Q: How does a small protein grip a surface that mixes nonpolar side chains, exposed backbone and charged groups, each needing a different kind of partner? The target is bacterial thymidylate kinase, and the starting design is a 73-residue minibinder.

Target: MTGPRYIAFEGAEGCGKSTQAARYASAIDAVLTRETGGTDIGARLREILHDTSIHDMAPRAEALIAAADRAQHLDQVVRPALDAGRTVVSDRSVYSTLAYQGYGRRLDVDQLRQINDWATGGLWPDLVVFIDTPDDVIAERMSTRNLDRFEAAGDDFHDRVIDGFRTMAAADPDRWISVQAVGSIAQVAQSIYDSIAEWSER

Starting design: MKIYKFDNFEEFDKFIIDEFDKGAGPVALIQSNGEKYYIAIFDYEEFLESKSDPKSLQKLFEKAKEELLELIE

Co-folded model of the target and the binder:
């Protein structure tokens, strides 16, 4: 078995991450899975996380529920699939918690790493594929949208999440690759394939 | 296990975005001949029966792959 075995696709909402994860999993005959909600128990945990009637969930509670979902997902799906000799492609992973709860909710990233290291039993993706939206594309989207959404302009959370992904990718180039989300679905897919092949030669 | 068939990439992609990503099942195998796409989605009961024995789970994945490849023919 050469190349990465546990591959996570990460990125902001709307970046084409799910499409690219599914396409890559098909190309390499991998098991495709996702977080949150990747198990029956996890689906119930996901319902709590996404329940629009809950307005007062503490950031730490949010992070712990995500970690519980992840613990179940790794125990029931990811680790068994890897032990059965399969490559696993996951749409989101522990790094989503670091981005959204760590950088986004401003929780301590090092503590989140420790909690999730325990929750996963030390199993982390071998490779993280970050689907990055270039700043000029983001600026163009903003210029074509209604900028008087003052409450939406409080999207400092969204900016922190994107900056969090970029920070993690820059800090650990041995585990992360960044792929620009520009061009057609097929062009992005080819870029992902080539980047992972190059990574595997390291 | 449920198997879904799509005659082209656009239908497959729509299913991934609208169904799989949003809750249509947690674990999939995908096979394609470049024109048609087949996705096998497992449920949690299949994994509960096999999760403690890697050889049983390996056989489950192999059987599903064989079924998908037969459908592509």
């Amino acid at each position: 078995m050469t190349g990465p075995r546990y591959i996570a696709f990460e990125g902001a909402e709307g970046c084409g991450k799910s499409t690219q994860a599914a396409r890559y999993a098909s190309a390499i005959d991998a098991v495709l899975t996702r977080e949150t909600g990747g198990t029956d128990i996890g689906a119930r945990l996901r319902e709590i996380l996404h329940d629009t009637s809950i307005h007062d969930m503490a950031p730490r509670a949010e992070a712990l529920i995500a970690a519980a979902d992840r613990a179940q997902h790794l125990d029931q799906v990811v680790r068994p699939a890897l032990d059965a000799g399969r490559t696993v492609v996951s749409d989101r992973s522990v790094y989503s918690t670091l981005a959204y709860q760590g950088y986004g909710r401003r929780l301590d990233v090092d503590q989140l790493r420790q909690i999730n290291d325990w929750a996963t039993g030390g199993l982390w993706p071998d490779l993280v594929v970050f689907i990055d939206t270039p700043d000029d594309v983001i600026a163009e989207r903003m210029s074509t949208r209604n900028l008087d959404r003052f409450e939406a302009a409080g999207d400092d959370f969204h900016d922190r999440v994107i900056d969090g992904f970029r920070t993690m990718a820059a800090a650990d180039p041995d585990r992360w690759i960044s792929v620009q989300a520009v061009g057609s679905i097929a062009q992005v897919a080819q870029s992902i394939y080539d980047s992972i092949a190059e990574w595997s030669e390291r | 296990m449920k198997i879904y068939k799509f005659d082209n990439f656009e239908e497959f992609d729509k299913f991934i975005i609208d169904e799989f990503d949003k809750g249509a099942g947690p674990v999939a195998l995908i096979q394609s001949n470049g024109e048609k796409y087949y996705i096998a989605i497992f449920d949690y009961e299949e994994f509960l029966e096999s999760k403690s024995d890697p050889k049983s789970l390996q056989k489950l994945f192999e059987k599903a792959k064989e079924e998908l490849l037969e459908l592509i023919e």

A: It has to cover the nonpolar patches while compensating polar groups for the water they lose. The structures and binding effects discussed here are all computed, not measured. Each candidate adds script-chosen mutations to the template, meaning the best binder design so far.

Q: What happens with Gln31His and Ser32Leu in strand 2, plus Lys51Tyr in helix 2?

A: This candidate is predicted to impair binding severely. In the template, Gln31 hydrogen-bonds to target Asp29, Ser32 grazes target Ser26, and Lys51 forms a salt bridge with target Asp75 while resting on Pro80. The candidate cannot be placed reliably on the target, so its new contacts are unknown.

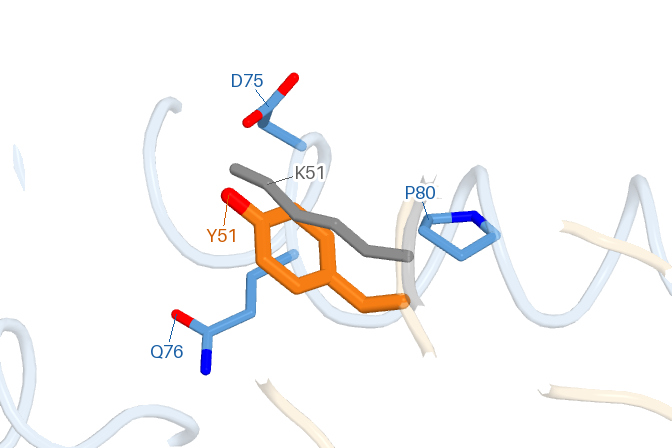
Lys51Tyr is shown with the old side chain in gray, the new one in orange, and target Asp75, Gln76 and Pro80 in blue. Throughout, dashed lines are the polar contacts of just the one model drawn; only those that persist from model to model count as bonds in the text.

Q: What about Ile17Met, Ala28Val and Leu48Ile?

A: Together they are expected to hurt badly. The binder's Ala28, in strand 2, makes a backbone-to-backbone hydrogen bond with target Leu32. Its helical residues Ile17 and Leu48 respectively brush target Thr19 and lie against target Gln76. No dependable arrangement emerges afterward. A branched valine might crowd the paired backbones, but the mutations cannot be separated.

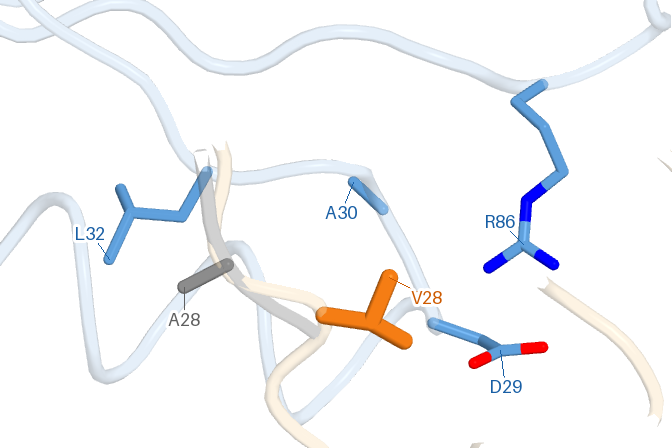
Ala28Val appears with target Asp29, Ala30, Leu32 and Arg86.

Q: And Ile16Leu in helix 1, with Gly25Val in the following loop?

A: That is a poorer predicted binder. Ile16 contacts target Ser18 and Ala22, whereas leucine keeps only Ala22. Val25 skims target Gly38, Thr39 and Asp40, and binder Tyr44 gains contact with target Gln76. Leucine's different branching may fit less well, or the loop may need glycine's flexibility.

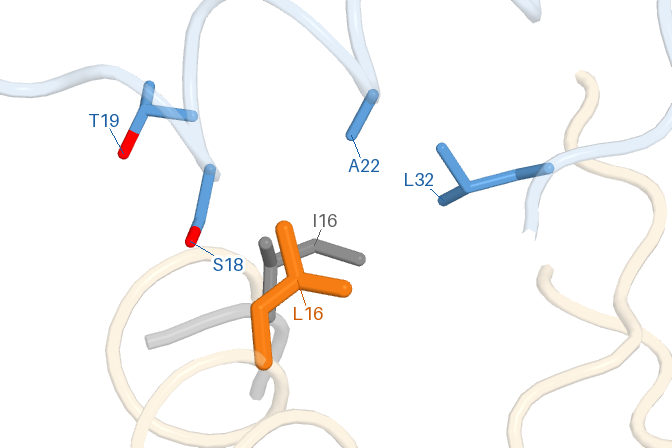
Ile16Leu is drawn with target Ser18, Thr19, Ala22 and Leu32.

Q: How do Val27Ala, Ala28Val and Lys65Asp fare?

A: They are predicted to destabilize the complex greatly. Besides Ala28's backbone bond, the template has loop residue Val27 against target Val77, and Lys65 in helix 3 paired with target Asp29. The new binding geometry is uncertain, but alanine offers less nonpolar surface, and aspartate could turn attraction into repulsion.

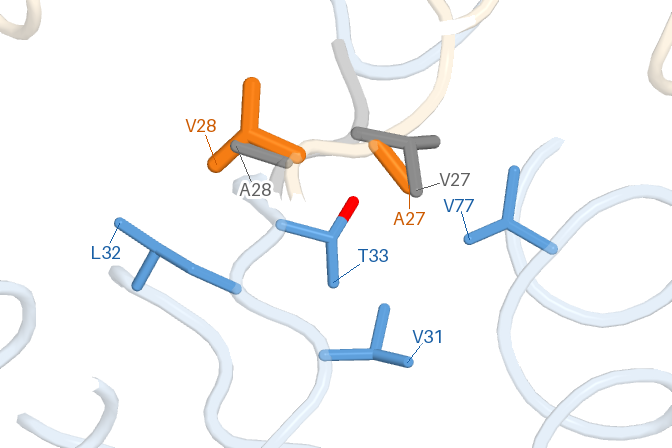
Ala28Val and Val27Ala are shown with target Val31, Leu32, Thr33 and Val77.

Q: What comes of Ile16Phe, Tyr44Phe and Pro54Ala, one in each helix?

A: The combination is predicted to be very damaging. Phe16 meets target Leu32 instead of Ser18 and Ala22. Phe44 keeps tyrosine's contact with target Asp40 and adds Thr39, while position 54 stays at the fringe of target Asp83 and Ala84. The bulky ring at 16 may unseat helix 1, though that is an inference.

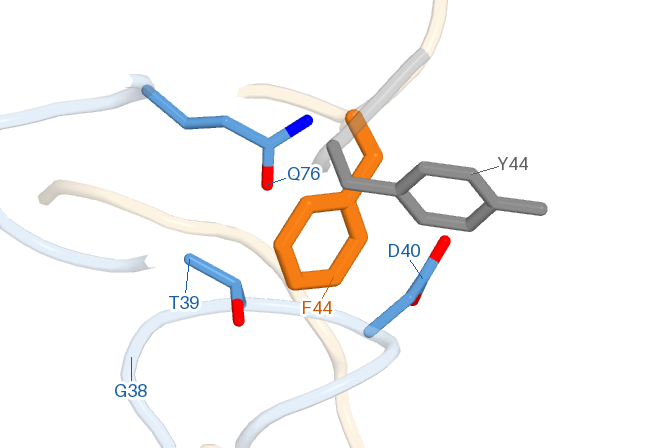
Tyr44Phe appears beside target Gly38, Thr39, Asp40 and Gln76.

Q: What about Tyr37Trp in strand 3 and Ser52Lys in helix 2?

A: This pair is predicted to improve binding, and the candidate becomes the template. Tyr37 only brushes target Arg23, and the larger tryptophan lightly touches both Arg23 and Ser26. Position 52 has no persistent target contact before or after. These contacts do not really explain the gain.

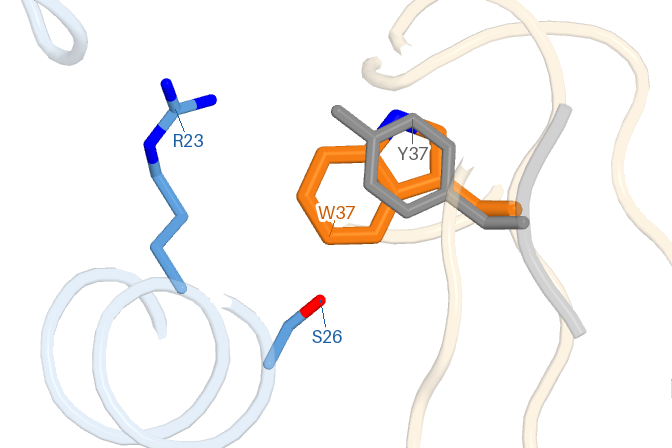
Tyr37Trp is drawn with target Arg23 and Ser26.

Q: How does that template respond to Gly25Val, with Gln58Lys and Lys65Glu in helix 3?

A: The result is a much poorer predicted binder. Position 25 still grazes target Arg34, but Lys58 loosens the contact glutamine makes with target Ala84. Glu65 trades the salt bridge to target Asp29 for one to Arg86, leaving its negative charge near Asp29. That repulsion may outweigh the new pairing.

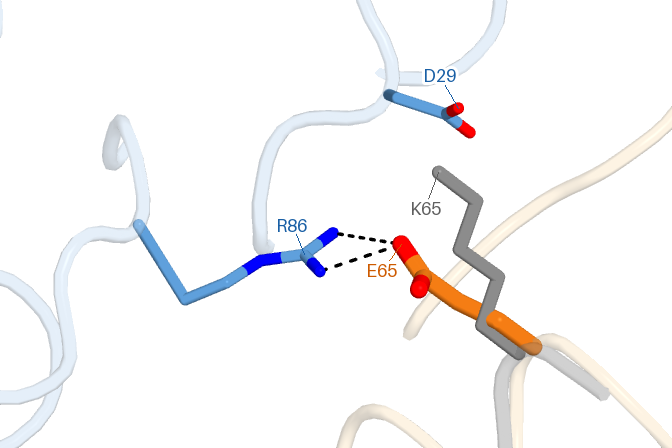
Lys65Glu is shown with target Asp29 and Arg86.

Q: And Ala24Leu in the loop, with Leu29Asp in strand 2?

A: These are expected to hurt greatly. Ala24 hardly reaches target Arg34, while binder Leu29 sits against target Val31. The candidate has no trustworthy bound structure. Plausibly, aspartate both removes a hydrophobic contact and puts a charge where shedding water is costly.

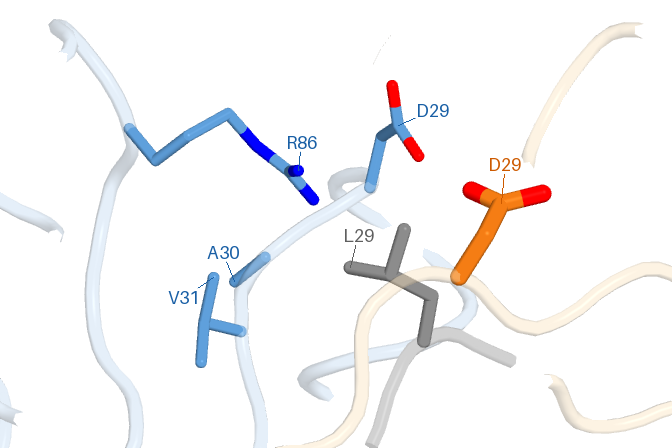
Leu29Asp appears with target Asp29, Ala30, Val31 and Arg86.

Q: What do Lys51Arg, Gln58Ile and Phe61Gln do?

A: They are predicted to impair binding sharply. In the template, Lys51 engages target Asp75, Gln76 and Pro80, and Gln58 meets target Ala84. Phe61, in helix 3, covers target Val31, Ala81 and Arg86. Replacing that ring with a polar amide is a reasonable suspect, but the candidate's placement is too uncertain to tell.

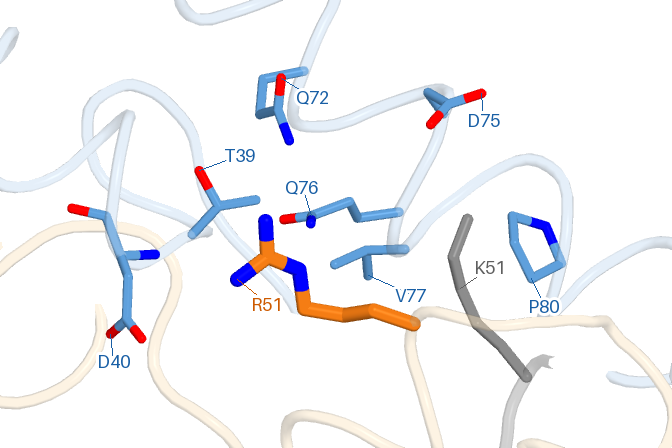
Lys51Arg is overlaid on the template's pose, with target residues including Asp75, Gln76 and Pro80.

Q: How about Ala28Val with Gln58Asp?

A: This is predicted to be highly damaging. Without a reliable model of the complex, the fate of the backbone bond to target Leu32 and the contact with target Ala84 is unknown. Ala28Val keeps giving this result with different companions, which suggests there is little room at that position.

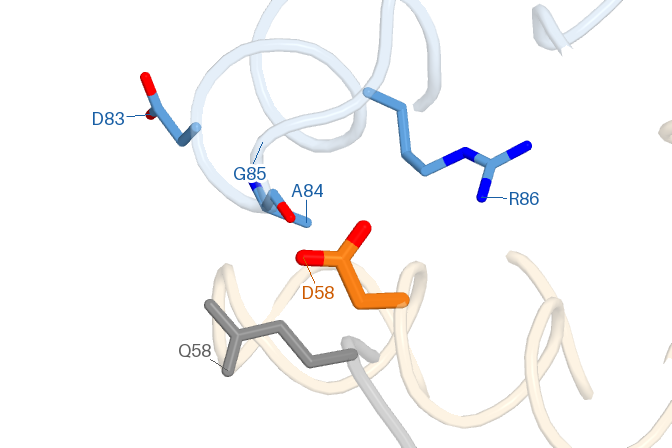
Gln58Asp is superimposed on the template's pose, beside target Asp83, Ala84, Gly85 and Arg86.

Q: What follows from Lys22Leu in helix 1 and Phe47Leu in helix 2?

A: They are predicted to destabilize the complex. Phe47 rests on target Val77, whereas the smaller leucine merely grazes target Gln76, perhaps leaving a gap. Leu22 loses lysine's faint contact with target Arg34. Nearby, binder Asp21 gains a salt bridge to target Arg46 but loses its hydrogen bond to target Ser18.

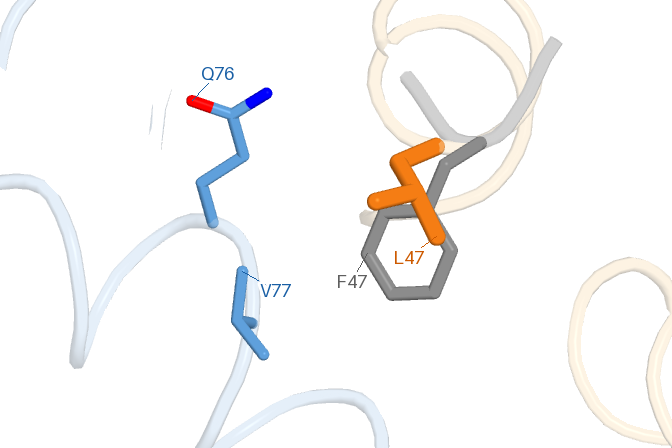
Phe47Leu is drawn with target Gln76 and Val77.

Q: And Gln31Lys, Tyr44Asn and Lys51Ala?

A: This set is predicted to be advantageous, and all three enter the template. Lys31 turns a hydrogen bond with target Asp29 into a salt bridge. Where Tyr44 leans on target Thr39 and Asp40, Asn44 keeps the Asp40 contact and hydrogen-bonds to it. Ala51 retains target Pro80 while giving up Gln76 and the Asp75 salt bridge. Elsewhere, binder Gly23 gains a backbone hydrogen bond with target Arg34, and binder Lys65 fits less closely against target Asp29, though their charges stay paired. Better partners for Asp29 and Asp40 may explain the gain, but no mutation is tested alone.

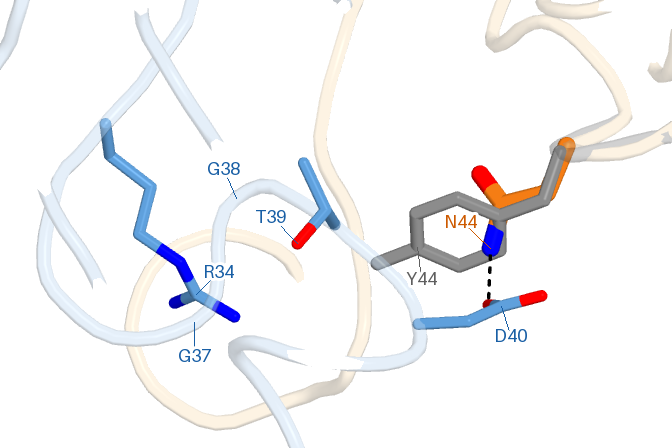
Tyr44Asn appears with target Arg34, Gly37, Gly38, Thr39 and Asp40.

Q: What happens with Asp13Phe in helix 1, plus Gly25Val and Ala28Val?

A: That candidate is a far poorer predicted binder. The template's Asp13 hydrogen-bonds to target Thr19, its Gly25 skims target Arg34, Gly37 and Gly38, and its Ala28 pairs with target Leu32. Once again, a candidate carrying Val28 finds no convincing placement.

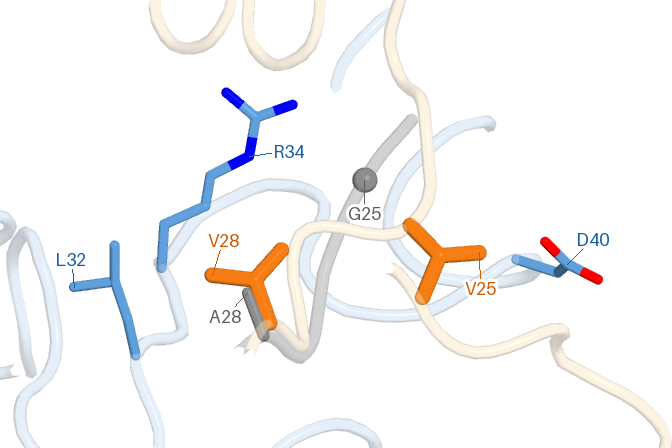
Ala28Val and Gly25Val are shown with target Leu32, Arg34 and Asp40.

Q: What if Asp13Phe comes with Lys65Glu?

A: That is expected to hurt. Phe13 still touches target Thr19 but cannot make aspartate's hydrogen bond. Glu65 again pairs with target Arg86 while facing the like charge of Asp29, lysine's former partner. Binder Phe9 also loses target Ile185, and binder Ile16 loses target Ser18 and Ala22, suggesting that helix 1 shifts.

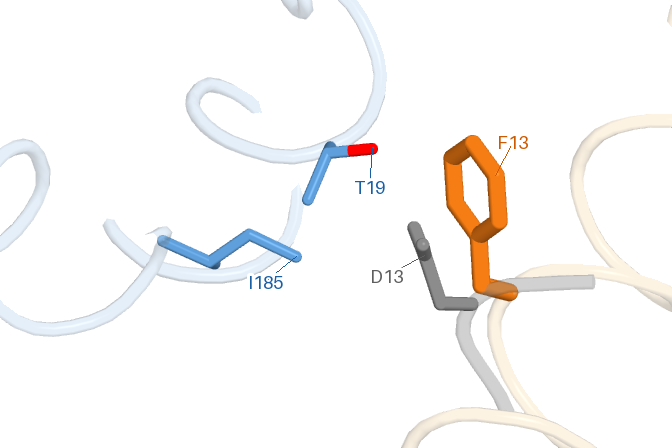
Asp13Phe is drawn with target Thr19 and Ile185.

Q: How do Lys22Pro and Phe61Tyr fare?

A: They are predicted to impair binding. Tyr61 keeps target Val31 and Arg86 but loses Ala81. Position 22 shifts its light contact from target Arg34 to Arg46, and binder Asp21 loses a backbone hydrogen bond with Arg46. Proline may distort the helix end, or tyrosine's hydroxyl may suit the nonpolar patch poorly.

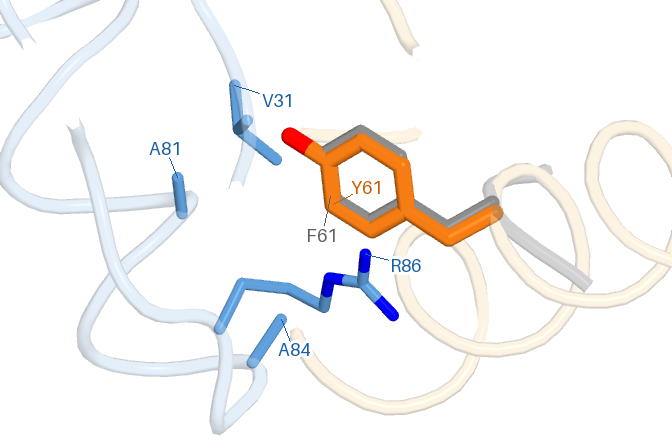
Phe61Tyr appears with target Val31, Ala81, Ala84 and Arg86.

Q: Which design is best overall?

A: The one carrying Gln31Lys, Tyr37Trp, Tyr44Asn, Lys51Ala and Ser52Lys. It is a far better predicted binder than the starting design, and its interface is modelled with confidence.

Final design: MKIYKFDNFEEFDKFIIDEFDKGAGPVALIKSNGEKWYIAIFDNEEFLESAKDPKSLQKLFEKAKEELLELIE

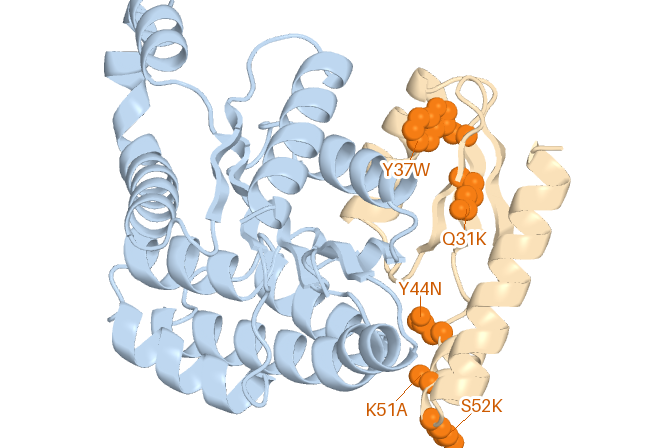
The whole final complex shows the target in pale blue, the binder in pale orange, and side chains that differ from the start as orange spheres.

Q: So what does this target want from a binder?

A: The predictions favor a strand paired with the backbone of target Leu32, with a small alanine at binder position 28. Around it they favor hydrophobic side chains: Val27 and Phe47 on target Val77, Leu29 and Phe61 on target Val31, and Ile16 on target Ser18 and Ala22. Binder Phe9, Phe12, Phe20, Ile30 and Leu57 add packing, though no candidate varies them.

At the polar edges, they favor lysines at 31 and 65 facing target Asp29, and short hydrogen-bonding side chains, Asp13 for target Thr19 and Asn44 for target Asp40. The salt bridge to target Asp75 appears dispensable.

Because the mutations come in groups, individual preferences remain inferences. With that caution, the predictions favor avoiding valine at binder positions 25 and 28, acids at 29 and 65, aromatic rings at 13 and 16, and more polar replacements for Phe61.